Sequence changes in a minibinder against a bacterial kinase inhibitor

A methionine on a loop of the target sits at the heart of this binding site, ringed by the binder's hydrophobic side chains. The target is a kinase inhibitor from Candidatus Peregrinibacteria, and its partner is a 66-residue minibinder. All structures and binding effects described here are computed, and none has been measured.

Target sequence: MFTLESPVFANEAAIPSEFTCDGEGKSPPFTIRDVPFGTQSLALVMDDLDAPSGHFVHWVMWDLRPDLTEIPVGSAPTGAMQGTTSMKSVGYVPPCPPHGSDPHRYAFSLYAINGGISLSFEATRAMLEQQMKGKVIAIAKLTGTYERNGEE

Starting binder: NEEEDEKLFQEFLEILQELRAEKGLPKLDKGEKRALRKLLIDAAKTLGMTKEEYAKFVVEEIDFPF

Modelled complex:
Amino acid sequence: MFTLESPVFANEAAIPSEFTCDGEGKSPPFTIRDVPFGTQSLALVMDDLDAPSGHFVHWVMWDLRPDLTEIPVGSAPTGAMQGTTSMKSVGYVPPCPPHGSDPHRYAFSLYAINGGISLSFEATRAMLEQQMKGKVIAIAKLTGTYERNGEE
Amino acid sequence: NEEEDEKLFQEFLEILQELRAEKGLPKLDKGEKRALRKLLIDAAKTLGMTKEEYAKFVVEEIDFPF
Repeated sequence: MFTLESPVFANEAAIPSEFTCDGEGKSPPFTIRDVPFGTQSLALVMDDLDAPSGHFVHWVMWDLRPDLTEIPVGSAPTGAMQGTTSMKSVGYVPPCPPHGSDPHRYAFSLYAINGGISLSFEATRAMLEQQMKGKVIAIAKLTGTYERNGEE
Repeated sequence: NEEEDEKLFQEFLEILQELRAEKGLPKLDKGEKRALRKLLIDAAKTLGMTKEEYAKFVVEEIDFPF
């Protein structure tokens, strides 16, 4: 089964603070398994499902090689493109939920794509989704949580 | 360069904290500031946003922190 996992947190478990605004804020690592036959590239999107606006985009990536088995800590894989987040910045935006809120859920969605993507760093999640229409073979999902209970 | 980035960030923070205070929003902690520094510098370099534009964006359009 097409699978996205992390060696540093289990599905629905806490994201270690080192990958959040309470630490260095580097992107977490991932393991990818069972990429479908016929996949030409992968795309990864990270959303905060519990942001007041509904969905806050923390990370947008595409042109991942279909033979990837890992995404490294703190960097995009060689050749990957990164797009513009809801903070109007390119690349990974660490979790930084309000102190005292319920834990926020951060969903990582990995798309297996059979078709071309032609976008620049200005691309948003919405623009990537438009280009993926009719080209998505499969989706793998991983959710991590994070909360900040006191001031640090 | 780093000195220019730090000056830009400190000027941004002054504007941002004033806007946040006007709305009764809590003060930002060190982690929140560290995240915003990186984001501001990136928005300025890649999208050409000014410190004033980004501060207004963060307060008026974004429900930061997230």

That methionine is target M87, contacted at the start by binder L39, Y54, F57, I62 and F66. Each mutant carries one mutation in the binder and is compared with the incumbent, the best design up to that point.

Binder L47, in helix 2, rests against target K88. What does L47S do? Predicted affinity is about the same, and the starting design stays. Serine makes no lasting target contact, and the hydrogen bond from binder D42 to the backbone of target V90 also disappears. Neither lost interaction seems to contribute much here.

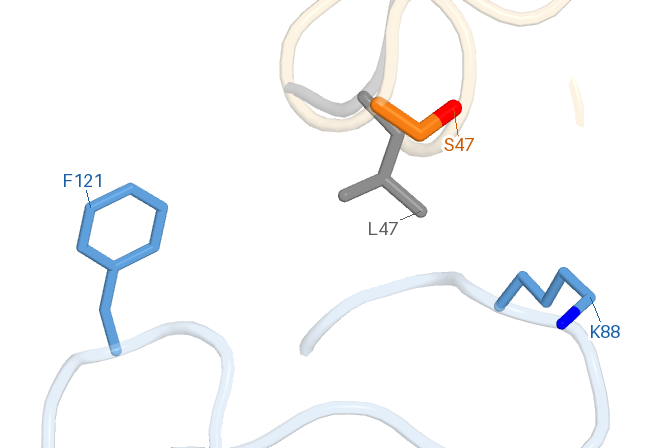
L47S beside target K88 and F121, with the old side chain gray, the new one orange and target residues blue. These views use one predicted model apiece and draw its polar contacts as dashes; the discussion ignores those that don't recur across predictions.

Binder Y54, in helix 3, lies against target M87 and hydrogen-bonds to its backbone. How does Y54K fare? Predicted affinity falls sharply. The mutant cannot be placed reliably on the target, so its contacts are unknown. A flexible, charged lysine is probably a poor substitute for a ring that covers methionine while positioning a hydroxyl group.

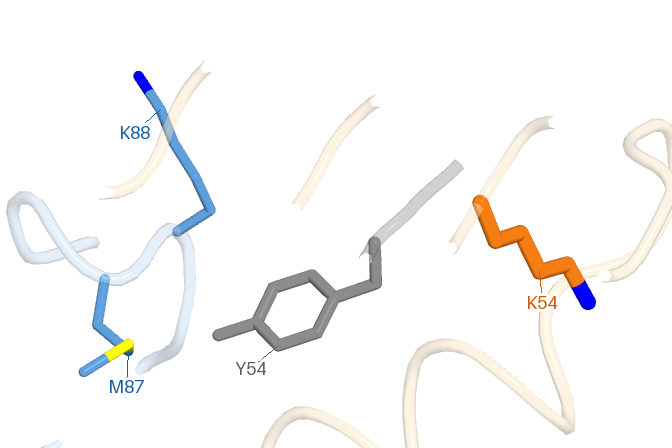
Y54K with target M87 and K88.

What follows from E32M, when this helix 2 glutamate touches target C96 and R148 and forms a salt bridge with the arginine? The calculation shows little difference, and glutamate stays. Methionine keeps only C96, while binder T46, L47 and F66 gain contacts with target V90, F121 and C96, respectively. The salt bridge may be worth little, or the added packing may offset its loss.

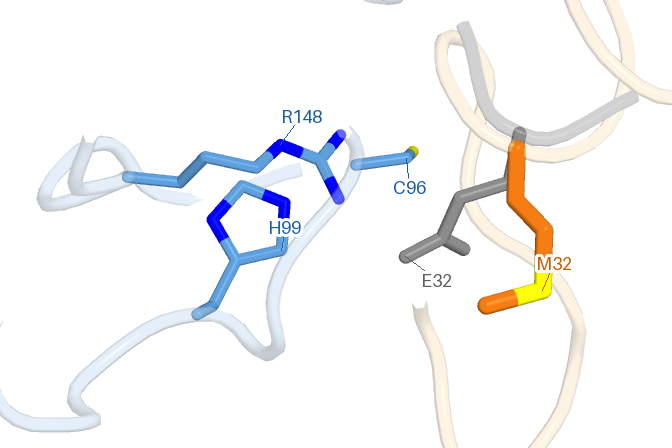
E32M near target C96, H99 and R148.

Binder K30, in helix 2, only grazes target E152. What is the effect of K30M? Predicted affinity holds level, and the mutation is not kept. Methionine finds no steady partner on the target, which suggests that this position lies outside the working interface.

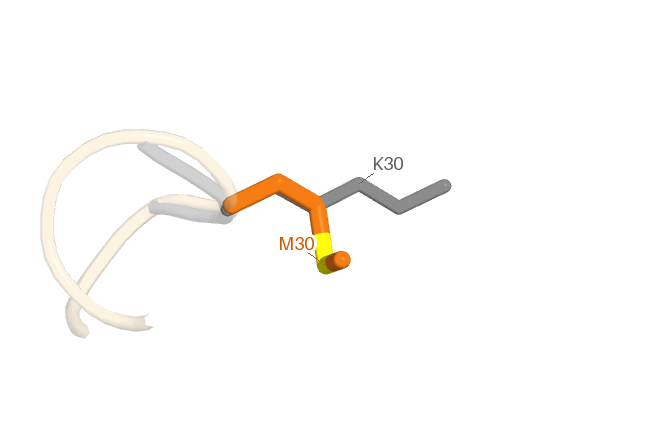
K30M, with no target residue near enough to be drawn.

The binder's loop residue D29 hydrogen-bonds to target H99 and pairs its charge with target R148. What happens with D29S? It is expected to hurt binding. Serine hydrogen-bonds to R148, but the salt bridge and the link to H99 are gone. A short, neutral hydroxyl apparently cannot do the work of the carboxylate.

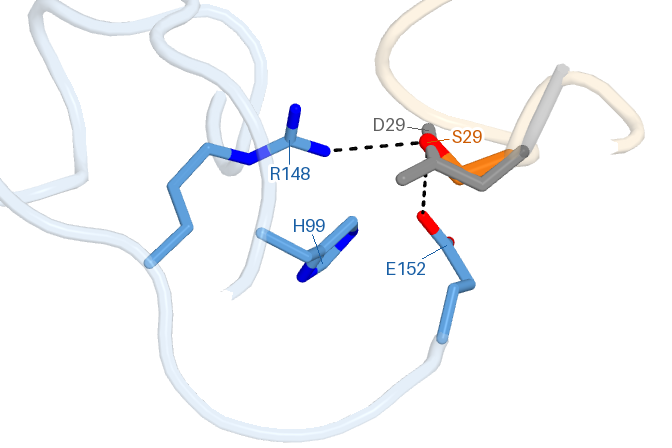
D29S among target H99, R148 and E152.

Binder D42, in helix 2, touches target S89 and hydrogen-bonds to the backbone of target V90. How does D42N compare? Predicted affinity rises, and this mutant becomes the incumbent. Asparagine preserves those interactions and also packs against V90. Its neutral amide may be easier to bury than a carboxylate, and can donate hydrogen bonds as well as accept them.

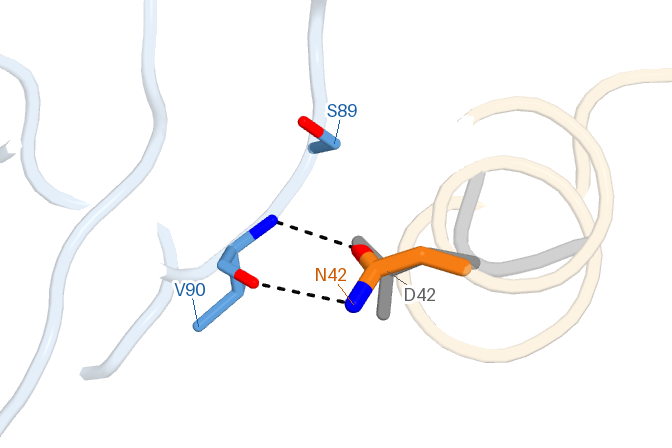
D42N alongside target S89 and V90.

In helix 3, binder F57 leans on target M87 and K88. What does F57L bring? The calculation disfavors it. Leucine retains K88 but loses M87, and binder M49 loses its own contact with K88. The smaller side chain probably lacks the reach to cover the methionine.

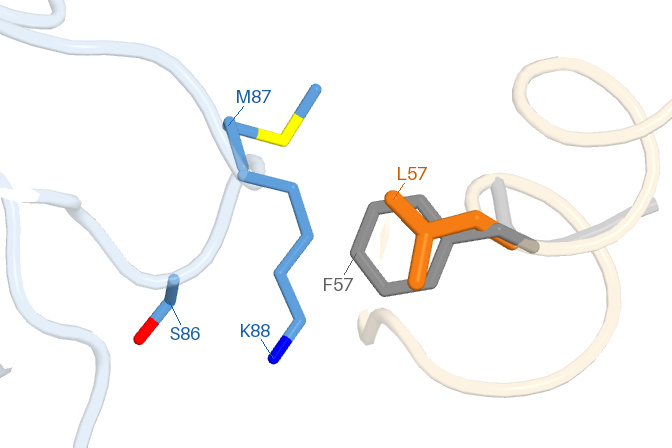
F57L facing target S86, M87 and K88.

Binder A35, in helix 2, makes only marginal contact with target C21 and P94. Where does A35E leave the design? Its predicted affinity is much as before, so alanine stays. Glutamate does settle against both residues, but the cost of partly shielding its charge from water may cancel that gain.

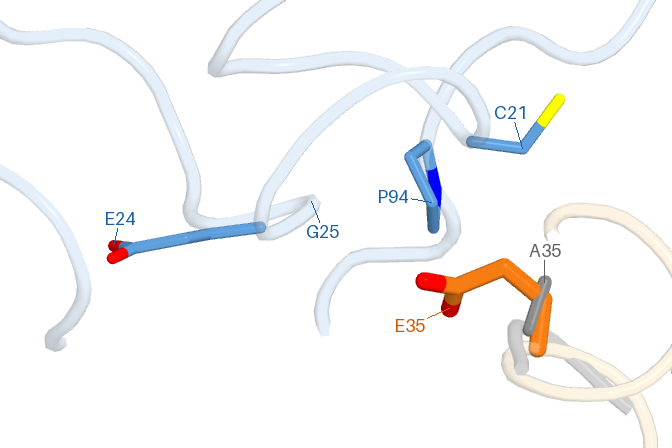
A35E with target C21, E24, G25 and P94.

In the incumbent, binder E32 still touches target C96 and forms its salt bridge with target R148. What about E32L? It is neither favored nor disfavored by the calculation, and is set aside. Like methionine, leucine keeps C96 and gives up the salt bridge. Together these mutants suggest that a charge is optional here.

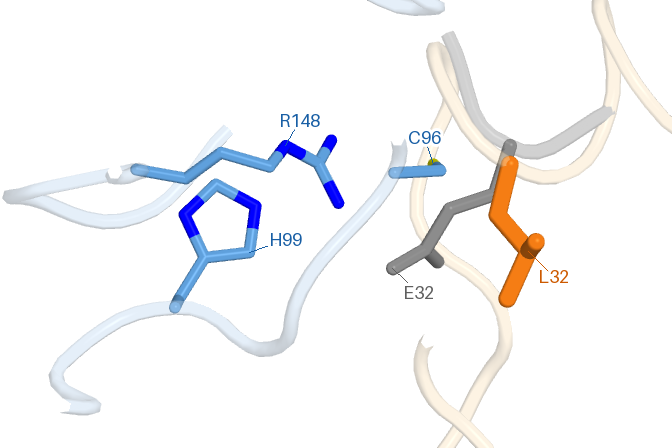
E32L next to target C96, H99 and R148.

Binder N42 sits against target S89 and V90, with a hydrogen bond to the V90 backbone. What is expected of N42R? It is expected to hurt binding badly. Arginine keeps the S89 contact and the hydrogen bond, and adds a bond to the backbone of target Y92, but no longer packs against V90. These contacts alone do not explain so large a drop. Fitting a long, charged side chain against the loop may be costly.

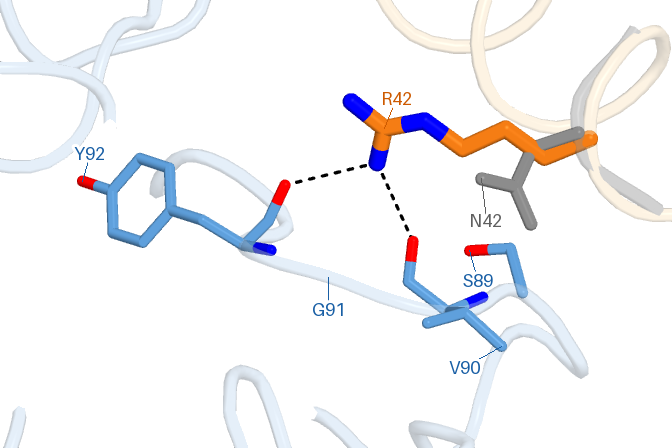
N42R beside target S89, V90, G91 and Y92.

How does F57Q turn out, with a polar amide replacing the binder ring that spans target M87 and K88? Predicted affinity falls. Glutamine touches only K88. Nearby, binder L47 shifts from target K88 to V90, binder M49 loses K88, and binder Y54 gains it. As with leucine, the missing contact between position 57 and M87 is the likeliest cause.

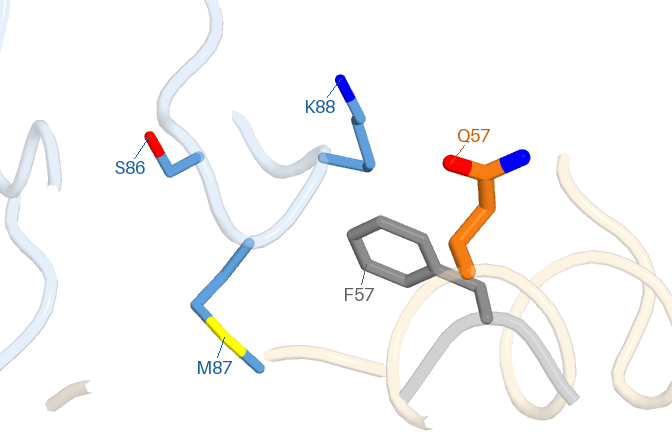
F57Q near target S86, M87 and K88.

Binder L47 has target K88 as its packing partner. What comes of L47F? The calculation favors it, and the incumbent now carries D42N/L47F. Phenylalanine keeps K88 and extends to target T84, V90, F121 and E122. The larger ring seems to fill space between target loops that leucine leaves open, which would also explain why trimming leucine to serine costs so little.

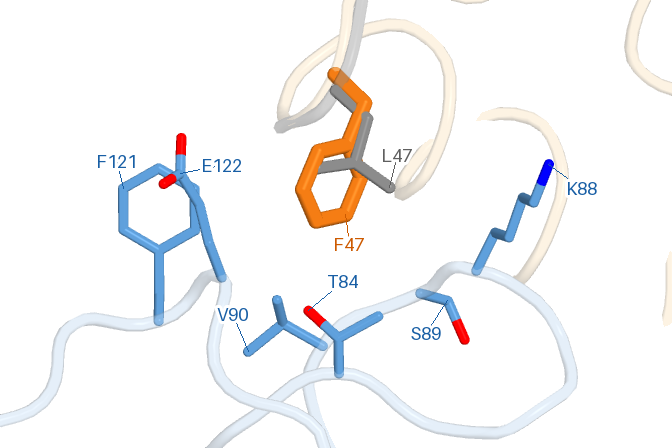
L47F amid target T84, K88, S89, V90, F121 and E122.

Binder Y54 engages target M87 through both packing and a hydrogen bond to its backbone. What is the result of Y54R? It is strongly disfavored by the calculation. As with lysine, no trustworthy bound arrangement emerges to inspect. Losing the tyrosine ring and hydroxyl could account for both results, as could placing a positive charge near target K88.

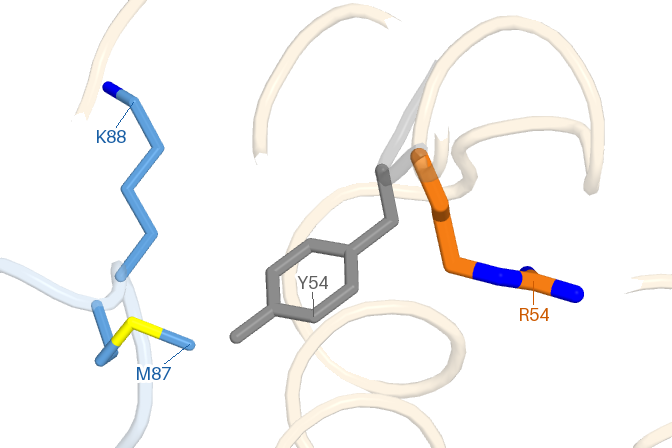
Y54R alongside target M87 and K88.

In the binder's terminal loop, F64 contacts target M87 in the incumbent. Does F64Y alter the prediction? Predicted affinity is essentially unchanged, and phenylalanine stays. Tyrosine holds on to M87 and also reaches target C96. The ring common to both residues probably supplies whatever this position contributes.

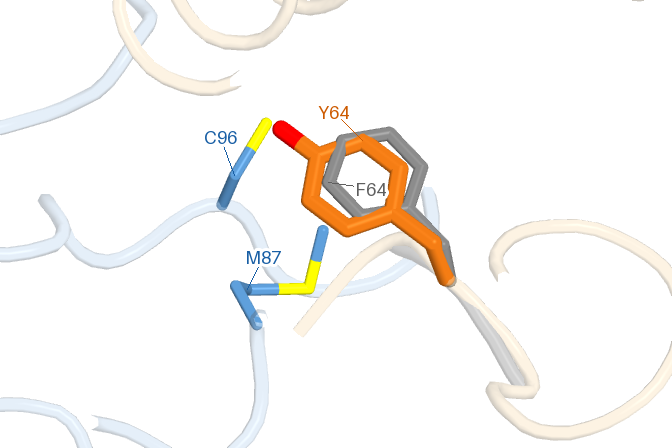
F64Y with target M87 and C96.

F57I puts a branched aliphatic side chain where the binder's phenylalanine meets target M87 and K88. How does the calculation respond? It disfavors the mutant. Isoleucine merely brushes K88 and misses M87, although binder F66 gains packing against target C96. Every replacement tried at position 57 loses M87, so hydrophobicity without the ring's reach appears insufficient.

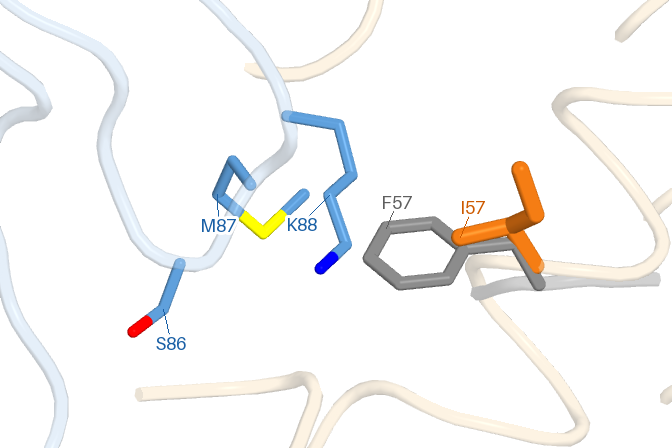
F57I facing target S86, M87 and K88.

Binder M49, in the loop between helices 2 and 3, touches target K88. What does M49S do? Predicted affinity stays about level, and the incumbent stands. Serine has no persistent target contact, while binder F47 gains target S89 and binder F64 loses target M87. The contact between M49 and K88 seems dispensable.

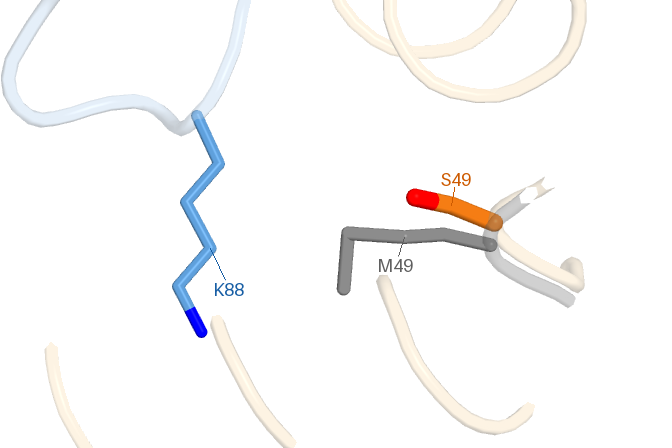
M49S beside target K88.

The best design overall is D42N/L47F, which the calculation favors over the starting binder by a wide margin.

Final binder: NEEEDEKLFQEFLEILQELRAEKGLPKLDKGEKRALRKLLINAAKTFGMTKEEYAKFVVEEIDFPF

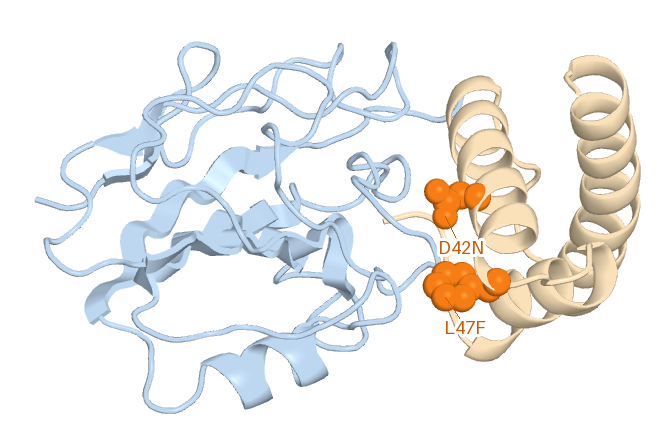
The whole final complex, with the target pale blue, the binder pale orange and the side chains changed by D42N/L47F as orange spheres.

The predictions favor a binder that surrounds the target's M87 loop with aromatic side chains. Binder position 54 is best served by tyrosine, which covers M87 and bonds to its backbone, and position 57 by phenylalanine, which spans M87 and K88. Another phenylalanine at position 47 connects that loop to target F121 and E122. Among the binder's polar positions, the calculation prefers a compact, neutral amide at 42, against target V90, and an aspartate at 29, facing target H99 and R148. Binder R34, L39, I62, P65 and F66 also line the modelled interface, but their preferences are untested.

The changes predicted to hurt most are lysine or arginine at binder position 54 and arginine at 42, followed by smaller, nonaromatic residues at 57 and serine at 29. Positions 30, 32, 35, 49 and 64 tolerate the mutations tried without benefiting from them. An extra contact or hydrogen bond does not by itself raise predicted affinity, and the gains here appear to come from side chains whose size and polarity suit the target surface around V90.